# Designing a three-helix minibinder against a bacterial HPPK

The target is 2-amino-4-hydroxy-6-hydroxymethyldihydropteridine pyrophosphokinase (HPPK), a bacterial enzyme of folate biosynthesis. The patch considered here poses a mixed chemical problem. Greasy side chains from strands, helices and loops lie beside a lysine, an aspartate and stretches of exposed backbone. A binder must cover the greasy part without stranding the polar groups around it. Every structure and outcome below is computed, not measured, so experiments could tell a different story.

Target sequence: MNNTFITLGSNIEPRSQYLQQALQKLVDYGVIKKIAPLYESLPYGNTKQPAFLNSAVQFLTPLQPRKLLQALKKIEQEIGRQKSERWGPREIDLDIIFYEQVRMETPELVIPHPDYQNRRFVLQPLCDIDPEFHPPGSQLTISQLLIKCPDNNPLTLMENEWYAHDITI

Starting binder: SKLTPEEEAERKELIAKIEKLLDELKEKGMSEEELLKILKEAYKIAGNIDKLKKLYEKVKSMV

Modelled complex:
Amino acid sequence: MNNTFITLGSNIEPRSQYLQQALQKLVDYGVIKKIAPLYESLPYGNTKQPAFLNSAVQFLTPLQPRKLLQALKKIEQEIGRQKSERWGPREIDLDIIFYEQVRMETPELVIPHPDYQNRRFVLQPLCDIDPEFHPPGSQLTISQLLIKCPDNNPLTLMENEWYAHDITI
Amino acid sequence: SKLTPEEEAERKELIAKIEKLLDELKEKGMSEEELLKILKEAYKIAGNIDKLKKLYEKVKSMV
Repeated sequence: MNNTFITLGSNIEPRSQYLQQALQKLVDYGVIKKIAPLYESLPYGNTKQPAFLNSAVQFLTPLQPRKLLQALKKIEQEIGRQKSERWGPREIDLDIIFYEQVRMETPELVIPHPDYQNRRFVLQPLCDIDPEFHPPGSQLTISQLLIKCPDNNPLTLMENEWYAHDITI
Repeated sequence: SKLTPEEEAERKELIAKIEKLLDELKEKGMSEEELLKILKEAYKIAGNIDKLKKLYEKVKSMV
């Protein structure tokens, strides 16, 4: 089994429902070990986009990195693709942040996820899950990286247990 | 969710043992599809220690 850390994000209502649907679909591809609290973050820059809801999971899977990416893309399409409905796109972002101690860079997949060290909405949920984890190529833990994180974008704790308790093991 | 602390610890230990056996089966060439099927069964029955014990012994015999 491969230990992975995946972030989830949504900024199109109903944000929380999309995140919960993503958790339910993830269990088709592995096991959710831990789920971070739900946070709200503002979009970067001066955009007028709605605020994001963000979280992260520790996810165990037999899938190799490229197959895991394909599974996540399929989940994103299933949640945001309701073609029979005319009410616009439904956005869910699922990103592989870490996959074991793998370091890889291809046109379609970069692990660790680029710039994770500079994103408080990534580091905070990961710190809640495993504060003592050492990312590939890092001498610092997630908690130490969070302390050093230069991102001052506001991050608000919305809900600690926003998911069904039986979704984890 | 009414498991005692001791029962909860036993459940977690059984799940961890099954996951380790799946790693061995993966190294021996078991397909990702078959590994995932066993993993999903383990989590489907995770609330029942007796079923988990039976699954553990079944998976152990495959190694």

On the target, the nonpolar surface comes mainly from Val27, Val31, Pro62, Leu63, Ile167 and Ile169, with Met1 at the chain's start. Lys67 and Asp28 supply opposite charges. The binder is a 63-residue minibinder with three helices, and the model cannot place the starting version on the target with confidence. Each step edits the working design, which changes only when an edit improves on it.

## Step 1: K60M

Lys60, on the binder's third helix, becomes methionine. The predicted effect is essentially nil, and the working design stays as it was. The edit trades a positive charge for a flexible nonpolar chain, but neither version has a trustworthy placement on the target. There are no reliable contacts from which to explain the result.

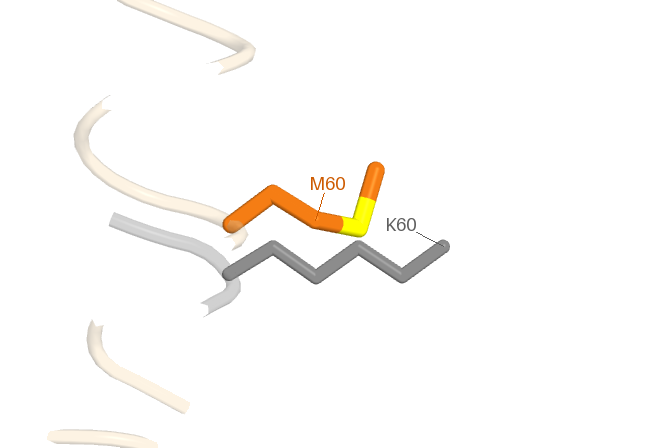
Close-up of K60M, with the old side chain in gray and the new one in orange; no target residue (blue) is close enough to be drawn. Each close-up shows one of several predicted models, with close polar atoms joined by dashes; the description keeps to bonds found in a majority of the models.

## Step 2: E19L

Glu19, on the binder's first helix, becomes leucine. Predicted affinity rises by a large margin, so Leu19 joins the working design. The binder now has a confident modelled placement, in which Leu19 lightly touches the target's Val31, Lys33 and Leu60. The earlier contacts of Glu19 are unknown. A nonpolar side chain probably suits the neighborhood of Val31 and Leu60 better than a charged one, although such light contact hardly accounts for so large a gain.

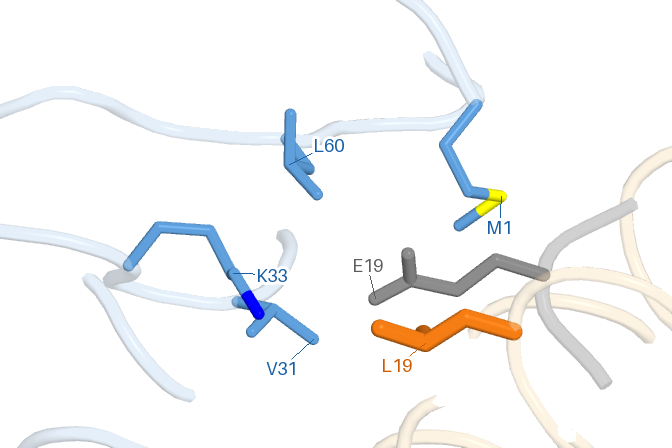
Close-up of E19L with the target's Met1, Val31, Lys33 and Leu60.

## Step 3: E32L

Glu32, on the second helix, becomes leucine. The edited binder is expected to be far weaker, and Glu32 is kept. In the working design, this glutamate packs against the target's Pro62 and Leu63, hydrogen-bonds to the backbone of Gln64 and forms a salt bridge with Lys67. With leucine, the confident placement disappears altogether. The likely reason is that leucine has no charge to offer Lys67.

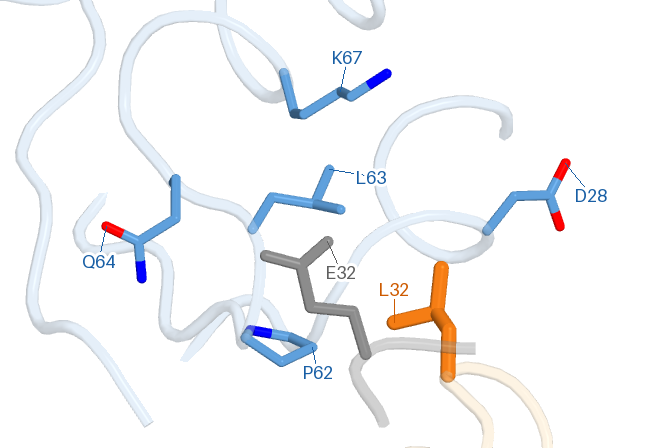
Close-up of E32L with the target's Asp28, Pro62, Leu63, Gln64 and Lys67.

## Step 4: D23N/L55F

Two edits come together: Asp23 on the first helix becomes asparagine, and Leu55 on the third becomes phenylalanine. Predicted affinity falls, and neither is carried forward. Asp23 hydrogen-bonds to the backbone of the target's Met1, and Asn23 does the same. Position 55 has no steady target contact in either form, while the binder's Leu22 gains packing against Met1. These contacts do not explain the loss, nor can it be assigned to one edit.

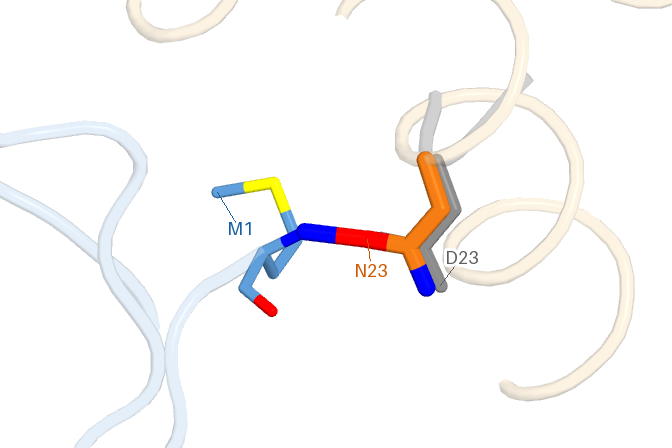
Close-up of D23N with the target's Met1.

## Step 5: Y43V

Tyr43, on the second helix, becomes valine. The predicted effect is negative, so tyrosine remains. Tyr43 packs against the target's Val27, Val31 and Ile169 and hydrogen-bonds to the backbone of Ile32 and Ile167. Valine keeps only the packing on Val31. Nearby, Leu39 gains contact with Pro62 and Lys40 with Asp28, but this does not make up the difference. Valine is probably too small, and it has no polar group on its side chain to replace the lost hydrogen bonds.

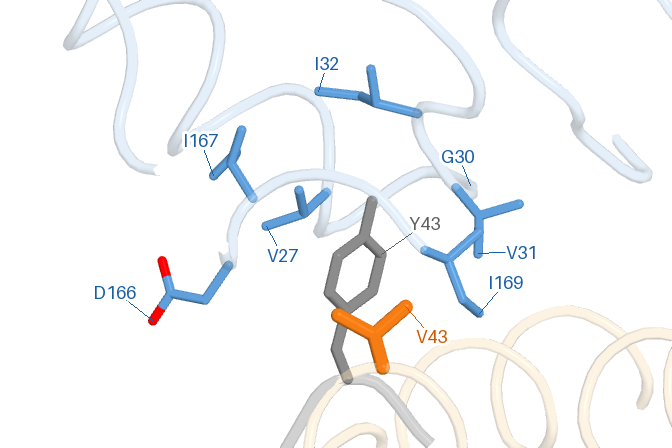
Close-up of Y43V with the target's Val27, Gly30, Val31, Ile32, Asp166, Ile167 and Ile169.

## Step 6: K26E

Lys26, near the end of the first helix, becomes glutamate. Predicted affinity hardly moves, and lysine stays in the working design. Lys26 hydrogen-bonds to the target's Asn2; Glu26 instead hydrogen-bonds to the backbone of Met1. Meanwhile, the binder's Glu32 loses its hydrogen bond to the backbone of Gln64. One polar contact replaces another here, which may be why reversing the charge matters so little.

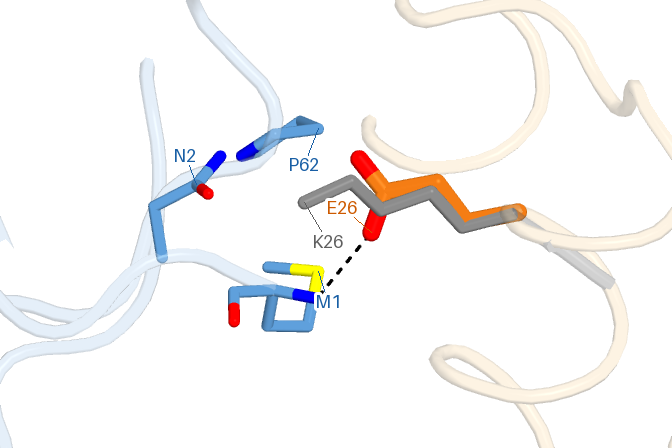
Close-up of K26E with the target's Met1, Asn2 and Pro62.

## Step 7: L36I

Leu36, on the second helix, becomes isoleucine. The result is expected to be a weaker binder, and leucine is retained. Both side chains pack against the target's Tyr29, Pro62 and Leu63, so the list of contacts does not explain the drop. The two residues are equally greasy but differently branched, and a poorer fit is one possible reason.

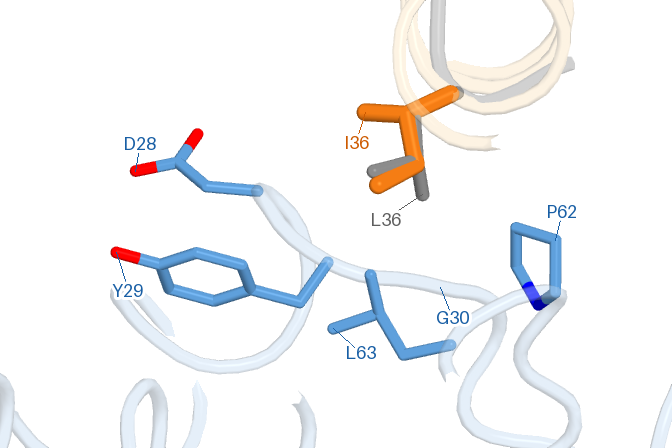
Close-up of L36I with the target's Asp28, Tyr29, Gly30, Pro62 and Leu63.

## Step 8: I15L/E32Q

Ile15 on the first helix becomes leucine while Glu32 on the second becomes glutamine. Predicted affinity falls steeply, and both edits are dropped. Leu15 packs on the target's Ile169 just as Ile15 does. Gln32 still packs against Pro62 and Leu63, but the hydrogen bond to the backbone of Gln64 and the salt bridge with Lys67 are gone. Glutamine is neutral, so losing the charge pairing with Lys67 is a plausible cause, although the paired edit leaves some doubt.

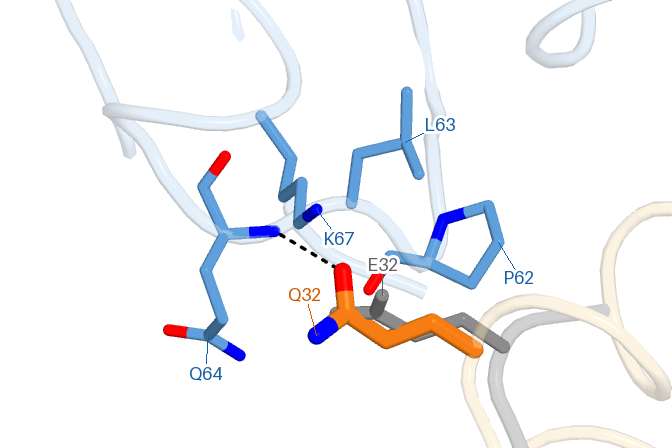
Close-up of E32Q with the target's Pro62, Leu63, Gln64 and Lys67.

## Step 9: L36F

Leu36 becomes phenylalanine. This version is predicted to bind far more weakly, and leucine again stays. Phe36 still packs against the target's Tyr29, Pro62 and Leu63. The change appears next door: the binder's Glu32 loses its packing on Leu63 and its hydrogen bond to the backbone of Gln64. The bulkier ring may well disturb this neighboring contact.

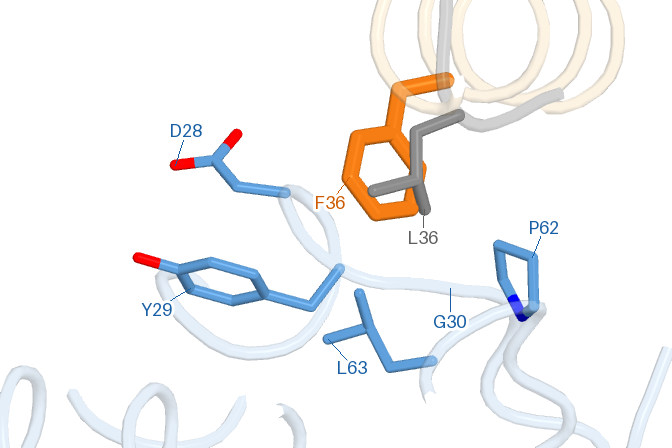
Close-up of L36F with the target's Asp28, Tyr29, Gly30, Pro62 and Leu63.

## Step 10: K26M/L55F

Lys26 becomes methionine, and Leu55 again becomes phenylalanine. The predicted effect is positive, and both edits enter the working design. Lys26 gives up its hydrogen bond to the target's Asn2, and Met26 packs against Met1 and Pro62 instead. Lys40 also gains contact with Asp28, while position 55 still has no steady target contact. A nonpolar side chain plausibly suits Met1 and Pro62, but neither edit was tried alone, so the gain belongs to the pair.

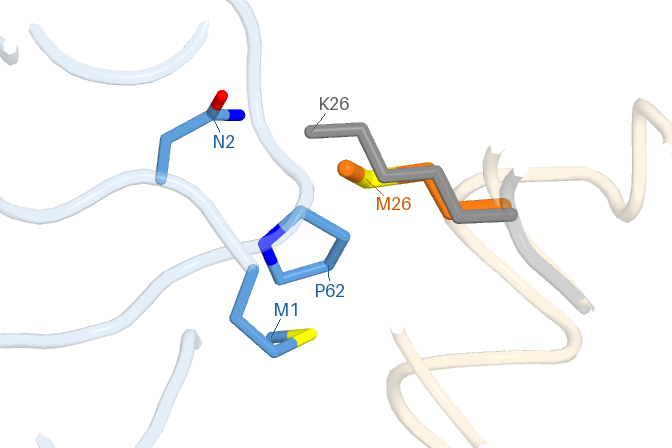
Close-up of K26M with the target's Met1, Asn2 and Pro62.

## Step 11: L14A

Leu14, on the first helix, becomes alanine. The predicted outcome is practically unchanged, and leucine stays. Neither side chain makes steady contact with the target. Trimming a residue that lies away from the interface would be expected to have little direct effect on binding, which fits the result.

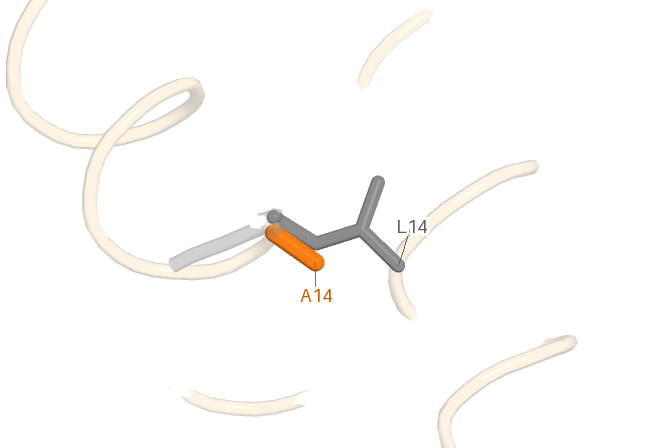
Close-up of L14A; no target residue is close enough to be drawn.

## Step 12: Y43H

Tyr43 becomes histidine. Predicted affinity rises, and His43 is carried forward. The histidine keeps the packing on the target's Val27 and Ile169 but loses that on Val31. It also exchanges the hydrogen bonds to the backbone of Ile32 and Ile167 for one to the backbone of Gly30. Like tyrosine, histidine is a ring with polar character, which valine is not. Why it should surpass tyrosine is unclear, since it makes fewer listed contacts.

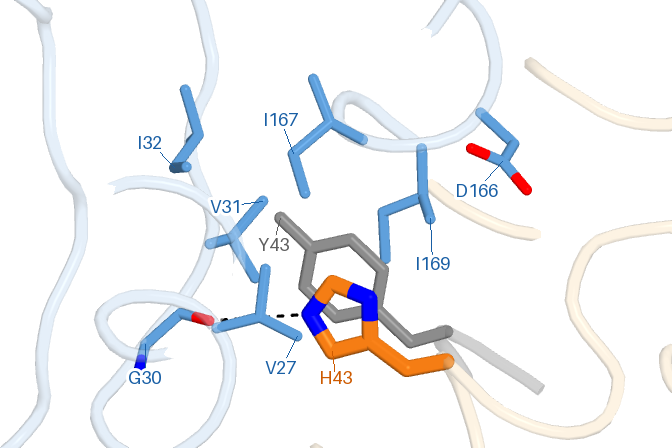
Close-up of Y43H with the target's Val27, Gly30, Val31, Ile32, Asp166, Ile167 and Ile169.

## Step 13: L19W

Leu19 becomes tryptophan. The model sees next to no difference, and leucine is kept. Leu19 only grazes the target's Met1 and Val31, whereas Trp19 packs firmly on both and reaches Ile169. At the same time, His43 loses its hydrogen bond to the backbone of Gly30. The extra nonpolar contact may be offset by that loss.

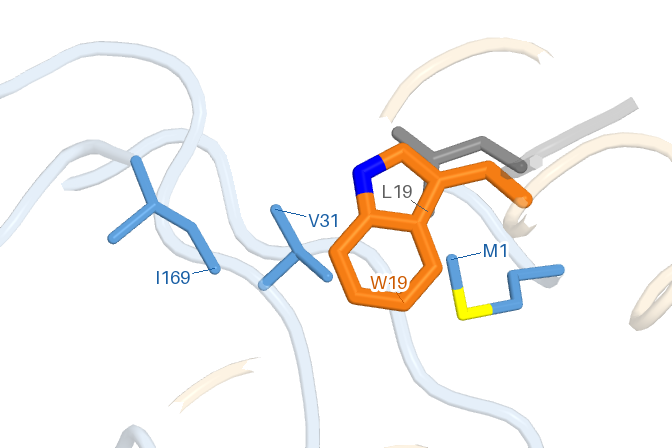
Close-up of L19W with the target's Met1, Val31 and Ile169.

## Step 14: D23Y

Asp23 becomes tyrosine. The edited binder is expected to be weaker, and aspartate remains. Asp23's hydrogen bond to the backbone of the target's Met1 gives way to packing on that residue. Elsewhere, Lys40 gains a salt bridge with Asp28, and His43 shifts its hydrogen bonding from the backbone of Gly30 to that of Asp166 and Ile167. Ala46 loses its packing on Ile169. Losing the small, charged aspartate probably costs more than the new contacts return.

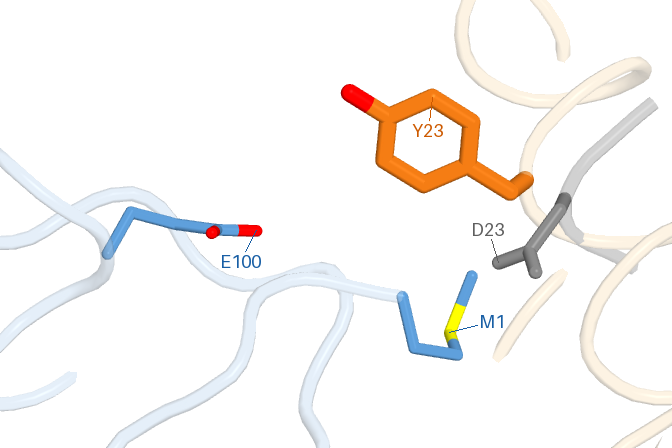
Close-up of D23Y with the target's Met1 and Glu100.

## Step 15: R11E

Arg11, on the first helix, becomes glutamate. Predicted affinity falls, so arginine stays. Arg11 only brushes the target's Ile169, and Glu11 does not reach it steadily. The binder's Ala46 also loses its packing on Ile169. Weaker coverage of this nonpolar residue may contribute to the drop.

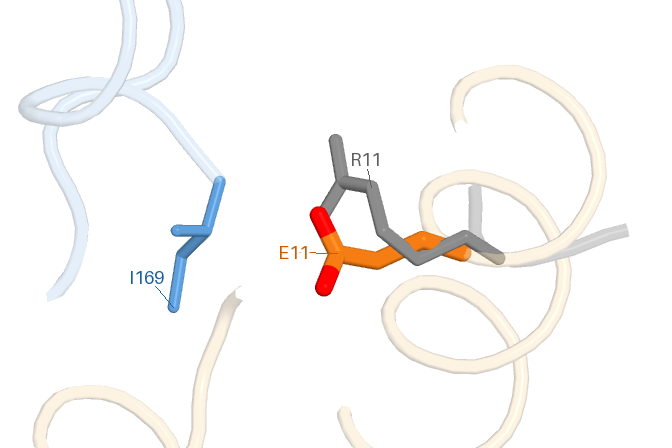
Close-up of R11E with the target's Ile169.

## Step 16: R11Y

Arg11 becomes tyrosine. The predicted effect is again negative, and the working design keeps arginine. Tyr11 touches Ile169 as lightly as Arg11 does, but Ala46 once more loses its packing there. That shared loss may matter in both edits at this position, though the contacts do not show why arginine would protect it.

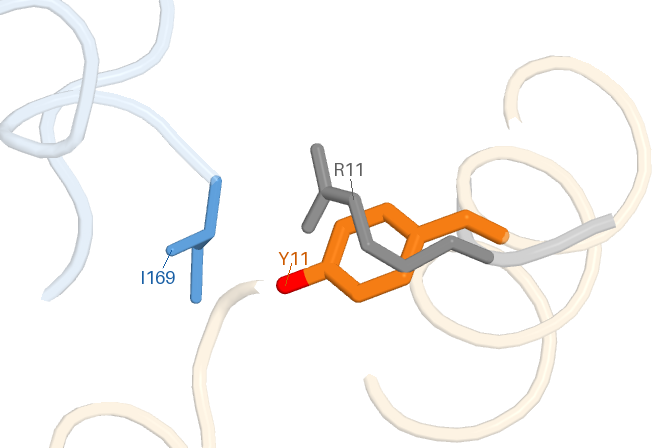
Close-up of R11Y with the target's Ile169.

## The final design

The best design is the one reached with Y43H. It differs from the start by E19L, K26M, Y43H and L55F, and its predicted affinity is far higher.

Final binder: SKLTPEEEAERKELIAKILKLLDELMEKGMSEEELLKILKEAHKIAGNIDKLKKFYEKVKSMV

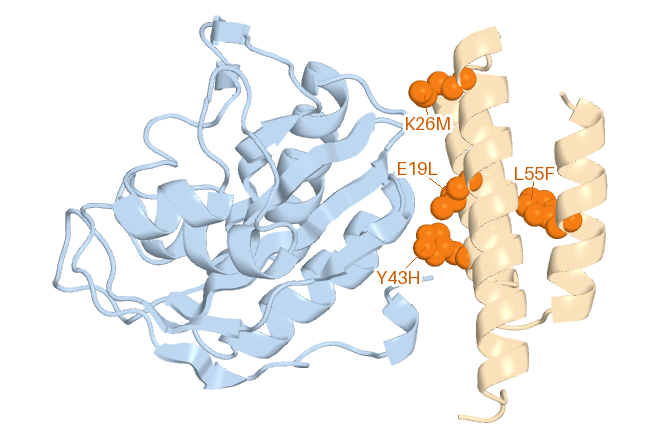
The whole final complex, with the target in pale blue, the binder in pale orange and the side chains that differ from the start as orange spheres.

## What this target wants from a binder

The predictions favor a nonpolar surface with a few well-placed polar groups. The second helix carries much of the interface. Position 32 should hold glutamate, facing Lys67 and the backbone of Gln64: leucine does far worse, and so does glutamine, though that was tested alongside I15L. Position 36 wants leucine against Tyr29, Pro62 and Leu63, since both isoleucine and phenylalanine are predicted to weaken binding. Position 43 favors a ring that can also hydrogen-bond, with histidine ahead of tyrosine and valine behind both.

On the first helix, leucine at position 19 is much preferred to glutamate, and tryptophan adds nothing clear. Position 26 tolerates either charge, while methionine, tested together with L55F, looks better beside Met1 and Pro62. Aspartate is the safest choice at position 23: tyrosine is worse, and asparagine was worse in a pair. Arginine is favored at position 11, for reasons the contacts only partly reveal.

What to avoid, then, is removing the charge that faces Lys67, reshaping the leucine at position 36, or judging an edit by its own contacts alone. Several losses here come with changes at neighboring residues.